Biochemist: A tryptophan on a helix near the N-terminus stands out in this site. The target is a deazaflavin-dependent oxidoreductase of the nitroreductase family, from Mycobacteriaceae, and the binder is a 73-residue minibinder.

Target sequence: MSESNTVPPWVNKMVRGVLRSPLHPVLSSNIALFTFTGRKSGKEYNVAATYVRDGDVLTVFTDRAWAKNLRDGRAVTALVRGKRLDGTAELTTGPQIAGPLAELLHKVPRDAKYHNVRRNADGSFNQSDIDRAAAGESMVTIRLS

Starting binder: DMEEVFEKLFEEFMKIFREEFPEDYEKYEKKLRENKEKALKTLKSLSSRKEKEEFAAEQYVLYFQFMLYLANQ

This is the structural model for those sequences.
């Protein structure tokens, strides 16, 4: 059971390399590695994604198909700042994810380019771009155990 | 010196890449080194330390995602 979400050793080598470098604060603050099993294939996936954390909940946004494996309470492991955290995933789609996406961008502004969200002249994020990104993306919510 | 940090991390990535995916390493080494030189040019052109740090970190994330992509094939 617990072995299906084991992080490959080479992942740990790369993560520790950056954690020992001056780049540590930029990368380790809001990028995590997520490990989970494909629902139909049984294949183990390891994906890196920007997350935000609120208590025992991690939130991730993506337009990638692997997100479909992170739903219905399915198990997922997150490597966050070198610590392994286990949880269960739910998937949310629809316009209501625009608010949470905007919150992620306020916490992790450098991610705006990955979502194609521009800044307005006053420095705020363009709301129309946020709404478009939300329409094409999924929100993965991981409740940590 | 952010350029030196980036080059050190790149070589650590290449060592790990070679160990874990030797056939893909043979296939992609030249292209990855060419892309690293282009990234270094960009890094040197940036004016602030914060921009340099963000760009270098972003490149390392791309290397990491590339290896994850290969592992997920």
């Amino acid at each position: 059971m617990s072995e299906s979400n084991t992080v490959p050793p080479w992942v740990n080598k790369m993560v520790r390399g950056v954690l020992r470098s001056p780049l540590h604060p930029v990368l380790s603050s809001n990028i995590a590695l997520f490990t989970f099993t494909g629902r139909k294939s049984g294949k183990e996936y390891n994906v890196a994604a920007t997350y935000v954390r609120d208590g025992d909940v991690l939130t991730v946004f993506t337009d990638r198909a692997w997100a479909k494996n992170l739903r219905d309470g399915r198990a997922v492991t997150a490597l966050v700042r070198g610590k392994r955290l286990d949880g269960t995933a739910e998937l949310t789609t629809g316009p209501q994810i625009a608010g949470p996406l905007a919150e992620l961008l306020h916490k992790v502004p450098r991610d705006a380019k990955y979502h194609n969200v521009r800044r307005n002249a006053d420095g705020s994020f363009n709301q129309s771009d946020i709404d478009r990104a939300a329409a094409g993306e999924s929100m993965v919510t991981i409740r940590l155990s | 010196d952010m350029e030196e940090v980036f080059e050190k991390l790149f070589e650590e990535f290449m060592k790990i890449f070679r160990e874990e995916f030797p056939e893909d390493y043979e296939k992609y080494e030249k292209k990855l080194r060419e892309n690293k030189e282009k990234a270094l040019k960009t890094l040197k052109s940036l004016s602030s330390r914060k921009e340099k740090e963000e760009f270098a970190a972003e490149q390392y994330v791309l290397y990491f995602q590339f290896m994850l992509y290969l592992a997920n094939q």

Structural biologist: That is the target's Trp10, which lines a hydrophobic surface with Met14, Leu23, Leu27 and nearby strands. Its Arg110 and Lys113 add positive charge. The binder meets this site with its first and third helices. All structures and binding effects here come from computation, not measurement. We compare each mutant with the parent, the best design so far.

Biochemist: With p.Leu9Met+p.Glu58Lys, would the binder hold the target more firmly?

Structural biologist: No, less firmly, by prediction. In the parent, Leu9 rests against the target's Ser21 and Leu23, while Glu58 forms a salt bridge with its Lys113 and a hydrogen bond with its Tyr114. The mutant cannot be placed reliably. Charge reversal could cause repulsion, but the replacements' effects aren't separable.

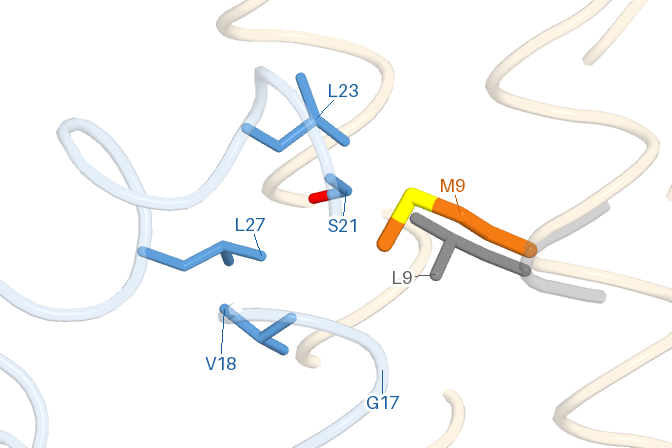
Binder p.Leu9Met near target Ser21 and Leu23, with the old side chain gray, the new one orange and target residues blue. Each close-up shows one of several predicted models, with close polar atoms joined by dashes; only those that persist from model to model count as bonds in the text.

Biochemist: I'm thinking about p.Ala56Arg. Worth it?

Structural biologist: Probably not; binding is predicted to fall sharply. Ala56, on the third helix, touches the target's Leu23, and with arginine no dependable complex emerges. A long, charged side chain presumably fits poorly against that leucine.

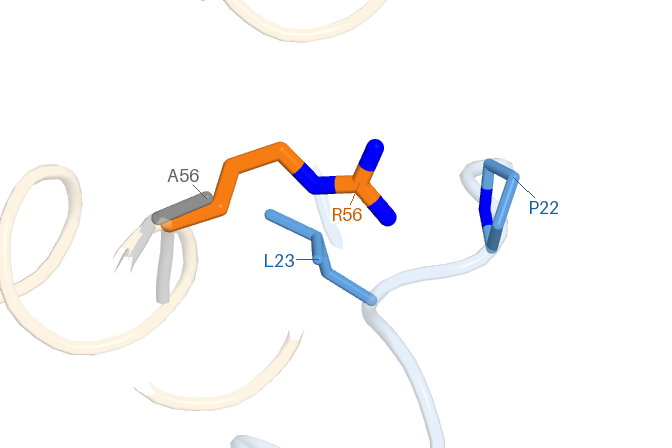
Binder p.Ala56Arg, overlaid on the parent's pose, near target Pro22 and Leu23.

Biochemist: Assuming p.Glu58Met+p.Asn72Pro were built, would it beat the parent?

Structural biologist: Probably not; it is predicted to fall far short. Its placement is uncertain. Methionine cannot keep the salt bridge to the target's Lys113. Asn72 hydrogen-bonds with the target's Lys43 and Asn46 and leans on its Tyr45, and proline there could distort the helix end. Either replacement might be responsible.

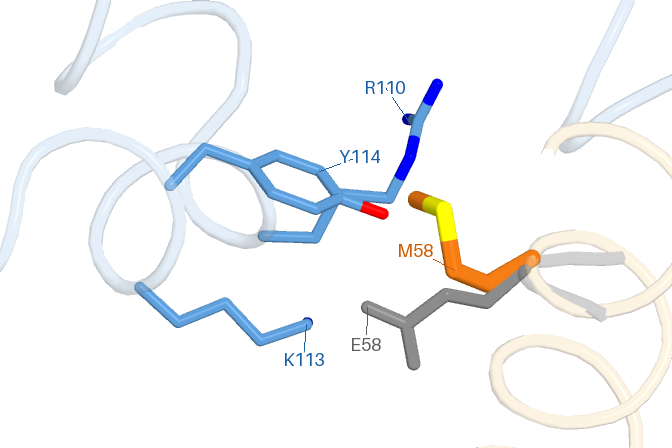
Binder p.Glu58Met, overlaid on the parent's pose, near target Arg110, Lys113 and Tyr114.

Biochemist: How does p.Leu9Asp+p.Glu20Trp stack up against the parent?

Structural biologist: Far behind it in predicted binding, with no trustworthy arrangement on the target. Aspartate brings charge where Leu9 meets the target's Leu23, and tryptophan adds bulk where Glu20 meets its Trp10. Both are plausible problems, and this mutant doesn't distinguish them.

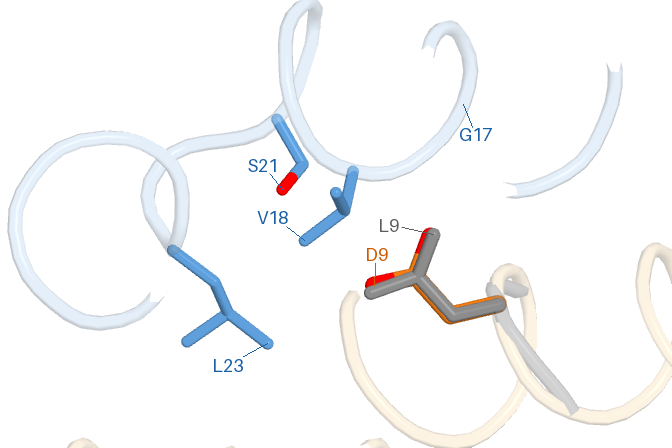
Binder p.Leu9Asp, overlaid on the parent's pose, near target Gly17, Val18, Ser21 and Leu23.

Biochemist: Does binding survive p.Ala71Trp intact?

Structural biologist: Yes, predicted binding is about the same. Ala71, late in the third helix, only grazes the target's Trp10. The new ring lies against that residue and the target's Pro8 and Pro9, while binder Ile16 loses touch with Trp10. There seems to be room here, but filling it brings no clear benefit, so the parent stays.

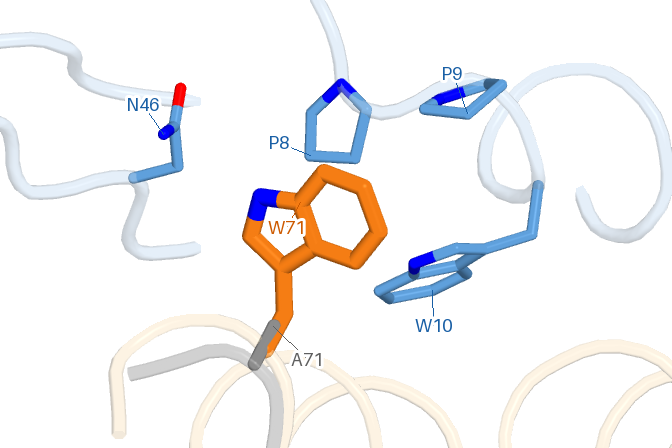
Binder p.Ala71Trp near target Pro8, Pro9, Trp10 and Asn46.

Biochemist: Would you expect p.Ala57Leu to loosen the binder's hold?

Structural biologist: Yes, the predicted hold loosens greatly. Ala57 nestles against the target's Val26 and Leu27, and the mutant finds no convincing position. Leucine is hydrophobic like those neighbours, so size is the likely trouble: a methyl group may be all that fits.

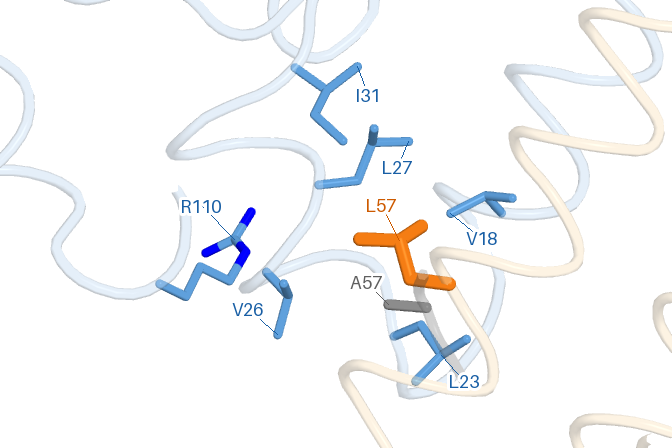
Binder p.Ala57Leu near target Leu23, Val26, Leu27 and Ile31.

Biochemist: Would p.Glu58Phe give a firmer grip?

Structural biologist: No, a weaker one is predicted, and the binding geometry becomes uncertain. Phenylalanine can reproduce neither the salt bridge to the target's Lys113 nor the hydrogen bond to its Tyr114. As a lone replacement, it suggests that the carboxylate matters.

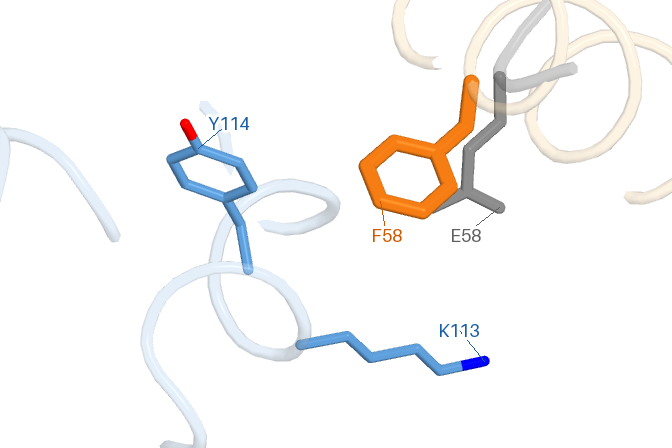
Binder p.Glu58Phe near target Lys113 and Tyr114.

Biochemist: What about p.Phe21Met+p.Glu58Asp? Worth making?

Structural biologist: Probably, yes; a gain in binding is predicted. Asp58 keeps glutamate's links to the target's Lys113 and Tyr114, packs against that tyrosine and adds a salt bridge to its Arg110. In a binder loop, Met21 settles against the target's Trp10, which Phe21 only brushed. Binder Glu20 also pairs with target Lys13, and binder Gln65 hydrogen-bonds to the backbone of target Ala48, though binder Ile16 and Met67 lose some packing. The shorter acid and the flexible methionine may both help, but neither is tested alone. This mutant becomes the parent.

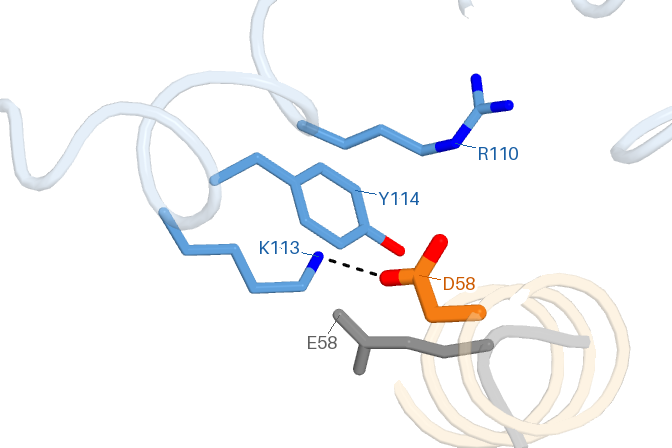
Binder p.Glu58Asp near target Arg110, Lys113 and Tyr114.

Biochemist: If p.Leu68Ile were built, would it outdo this parent?

Structural biologist: Probably not; its predicted binding is far weaker. From the third helix, Leu68 spans the target's Trp10 and its strand residues Leu33, Asn46, Val47 and Ala48. Isoleucine keeps only Trp10, and binder Asn72 comes away from target Tyr45. Branching nearer the backbone apparently costs the reach to the strands.

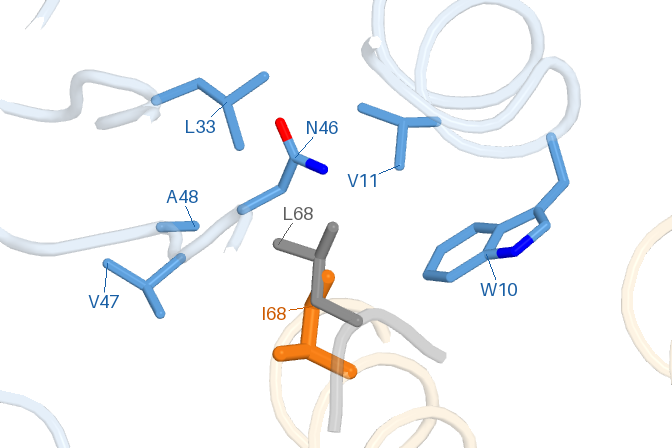
Binder p.Leu68Ile near target Trp10, Leu33, Asn46, Val47 and Ala48.

Biochemist: How does p.Phe13Met compare with the parent?

Structural biologist: It comes out ahead in predicted binding. Both side chains, on the first helix, lie against the target's Met14. Around them, binder Ile16 and Ala71 now pack against target Trp10, and binder Met67 against target Met14. Losses include binder Glu20's salt bridge, binder Glu53's contact with target Leu23, and binder Tyr60's hydrogen bond to the Met14 backbone. Perhaps the more pliable methionine lets its neighbours settle closer. The replacement is carried forward.

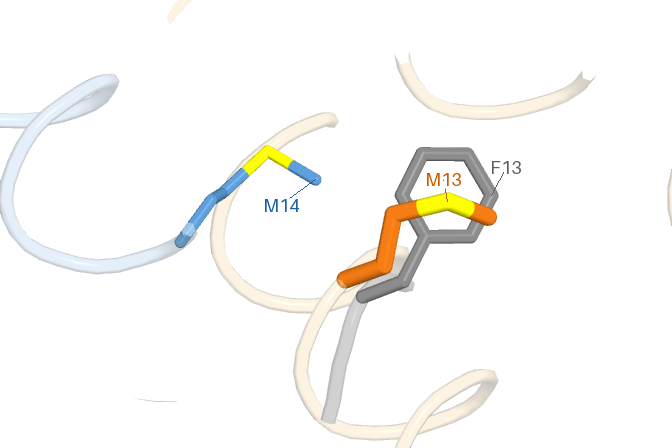
Binder p.Phe13Met near target Met14.

Biochemist: Does binding come through p.Ala57Asp+p.Asp58Asn intact?

Structural biologist: No, it is predicted to weaken severely, and the complex is poorly defined. Asp57 would press a charge against the target's Val26 and Leu27, while Asn58 lacks the charge that pairs with its Arg110 and Lys113. Moving the acid along by one position plausibly hurts at both.

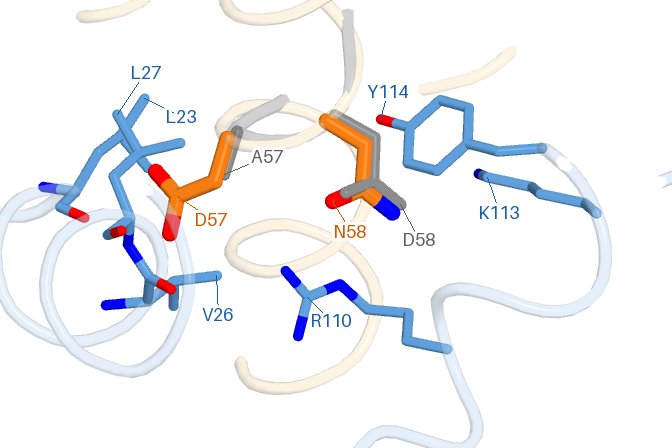
Binder p.Ala57Asp+p.Asp58Asn, overlaid on the parent's pose, near target Val26, Leu27, Arg110 and Lys113.

Biochemist: Should I expect p.Gln73Val to loosen the hold?

Structural biologist: Yes, it loosens in the prediction. The binder's last residue keeps its backbone hydrogen bond to the target's Lys43 either way, and binder Gln65 even gains packing against target Ala48. The contacts don't explain the decline.

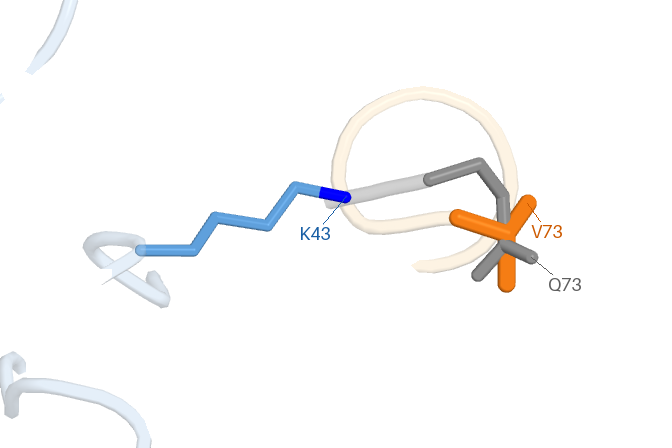
Binder p.Gln73Val near target Lys43.

Biochemist: With p.Glu12Phe, would the binder hold on more firmly?

Structural biologist: No, about as firmly as before, by prediction. Glu12, on the first helix, has no lasting contact with the target. Phenylalanine reaches the target's Lys13 and Gly17, and binder Tyr60 regains its hydrogen bond to target Met14. The added packing may be too peripheral to matter, and the parent stays.

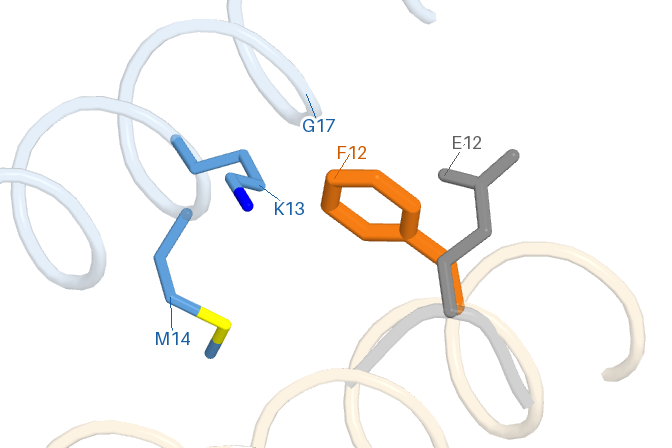
Binder p.Glu12Phe near target Lys13, Met14 and Gly17.

Biochemist: Is p.Glu20Ala worth a try?

Structural biologist: Probably, yes; stronger binding is expected. In this parent, Glu20 touches the target's Trp10 but no longer pairs with its Lys13. Alanine keeps the tryptophan contact. Binder Tyr60 recovers its hydrogen bond to target Met14, while binder Asp58 stops packing against target Tyr114. Removing an unpaired charge beside the ring may help, as may alanine's preference for helices. This is the new parent.

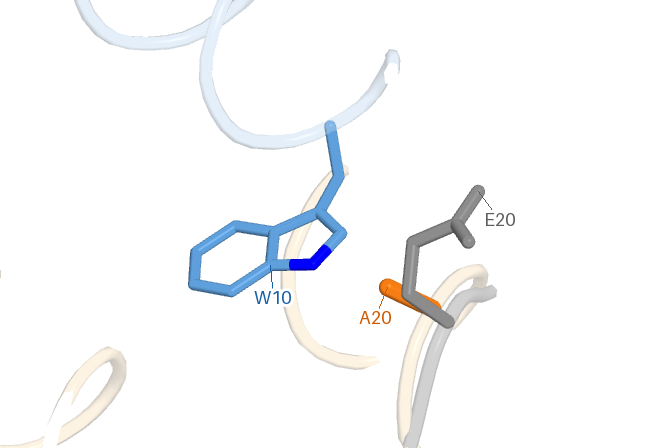
Binder p.Glu20Ala near target Trp10.

Biochemist: Assuming p.Phe17Leu+p.Val61Ile were built, would it beat the parent?

Structural biologist: Probably not; it falls short in predicted binding. Phe17 just skims the target's Met14, and Leu17 makes no persistent contact. Ile61 keeps valine's contact with the target's Leu27 and adds its Ile31. Binder Leu68 picks up target Leu33, but binder Tyr60 trades its hydrogen bond to target Met14 for packing. The fit may shift unfavorably, though I can't blame either replacement alone.

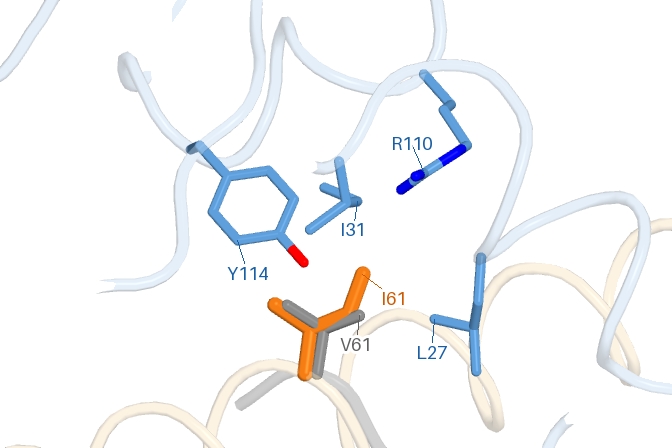
Binder p.Val61Ile near target Leu27, Ile31, Arg110 and Tyr114.

Biochemist: Where does p.Leu68Phe stand against the parent?

Structural biologist: Far behind in predicted binding. The ring keeps the target's Trp10 and Ala48 and gains its Val11 and Leu33, but gives up its Asn46 and Val47. Binder Phe64 loses target Val11, binder Val61 moves from target Leu27 to Ile31, and Tyr60's hydrogen bond disappears. Isoleucine also lost Asn46 and Val47, so leucine's shape seems to suit that strand.

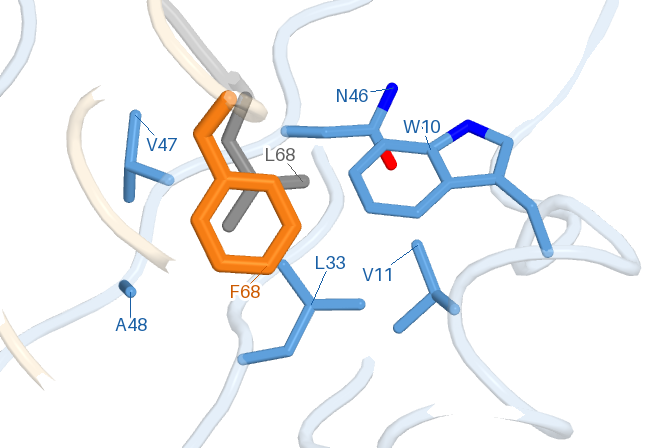
Binder p.Leu68Phe near target Trp10, Val11, Leu33, Asn46, Val47 and Ala48.

Biochemist: Does binding survive p.Phe64Arg?

Structural biologist: No, the prediction is a steep loss. Phe64, on the third helix, sits among the target's Val11, Met14, Val15, Leu33 and Ala48. With arginine, no credible binding mode appears, presumably because a charge is costly to bury in that nonpolar pocket.

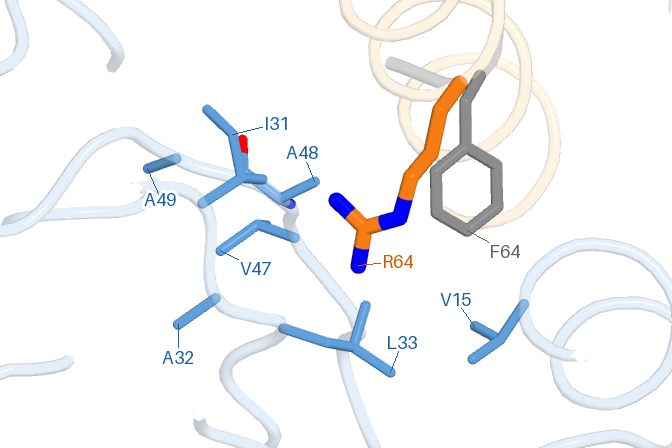
Binder p.Phe64Arg, overlaid on the parent's pose, near target Val15, Ile31, Leu33 and Ala48.

Biochemist: Would you expect p.Ala71Gly to loosen the hold?

Structural biologist: No, the predicted hold is essentially unchanged. In this parent, Ala71 contacts the target's Trp10, and its backbone hydrogen-bonds to the target's Lys43. Glycine drops that bond and hardly reaches the ring, while binder Leu68 gains target Val11 and Leu33. With tryptophan also neutral earlier, position 71 seems tolerant. The parent stays.

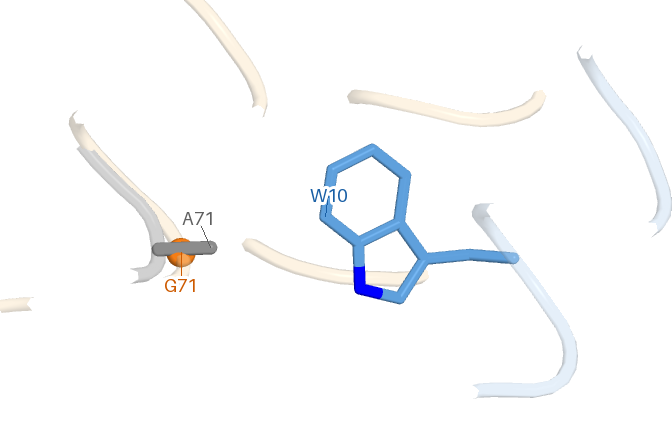
Binder p.Ala71Gly near target Trp10.

Biochemist: Which design comes out best overall?

Structural biologist: The one carrying p.Phe13Met+p.Glu20Ala+p.Phe21Met+p.Glu58Asp. It is predicted to bind far better than the start, with a confidently modelled interface.

Final binder: DMEEVFEKLFEEMMKIFREAMPEDYEKYEKKLRENKEKALKTLKSLSSRKEKEEFAADQYVLYFQFMLYLANQ

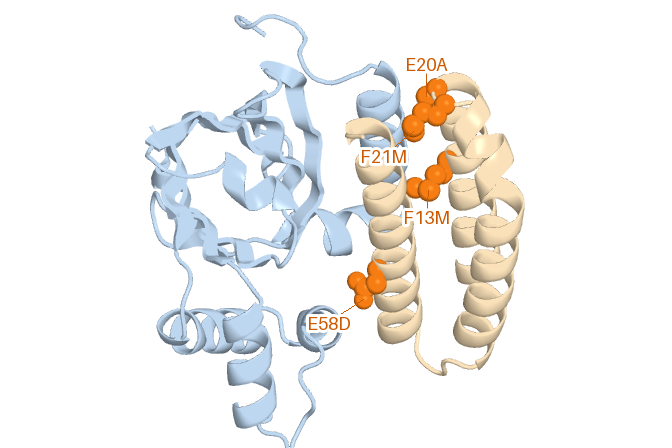
The final complex, with the target pale blue, the binder pale orange and side chains that differ from the start as orange spheres.

Biochemist: So what does this target want from a binder?

Structural biologist: The predictions favor a closely fitted hydrophobic face. Binder Phe64 fills the pocket by the target's Val11 and Met14, and Leu68 bridges its Trp10 and the strand at Asn46 to Ala48. Around the target's Trp10 and Met14, they favor methionine at binder position 13 and alanine at 20. Alanines at 56 and 57 suit the target's Leu23, Val26 and Leu27.

Among polar contacts, they favor an acid at binder position 58, facing the target's Arg110 and Lys113; the best design has aspartate there, introduced together with Met21. It also retains hydrogen bonds from binder Tyr60, Gln65 and Asn72 to the target's backbone, and glutamine at 73 fares better than valine.

The predictions argue against arginine at binder positions 56 or 64, leucine at 57, isoleucine or phenylalanine at 68, and losing the negative charge at 58. Aromatic bulk at 12 or 71 adds contacts without a predicted gain.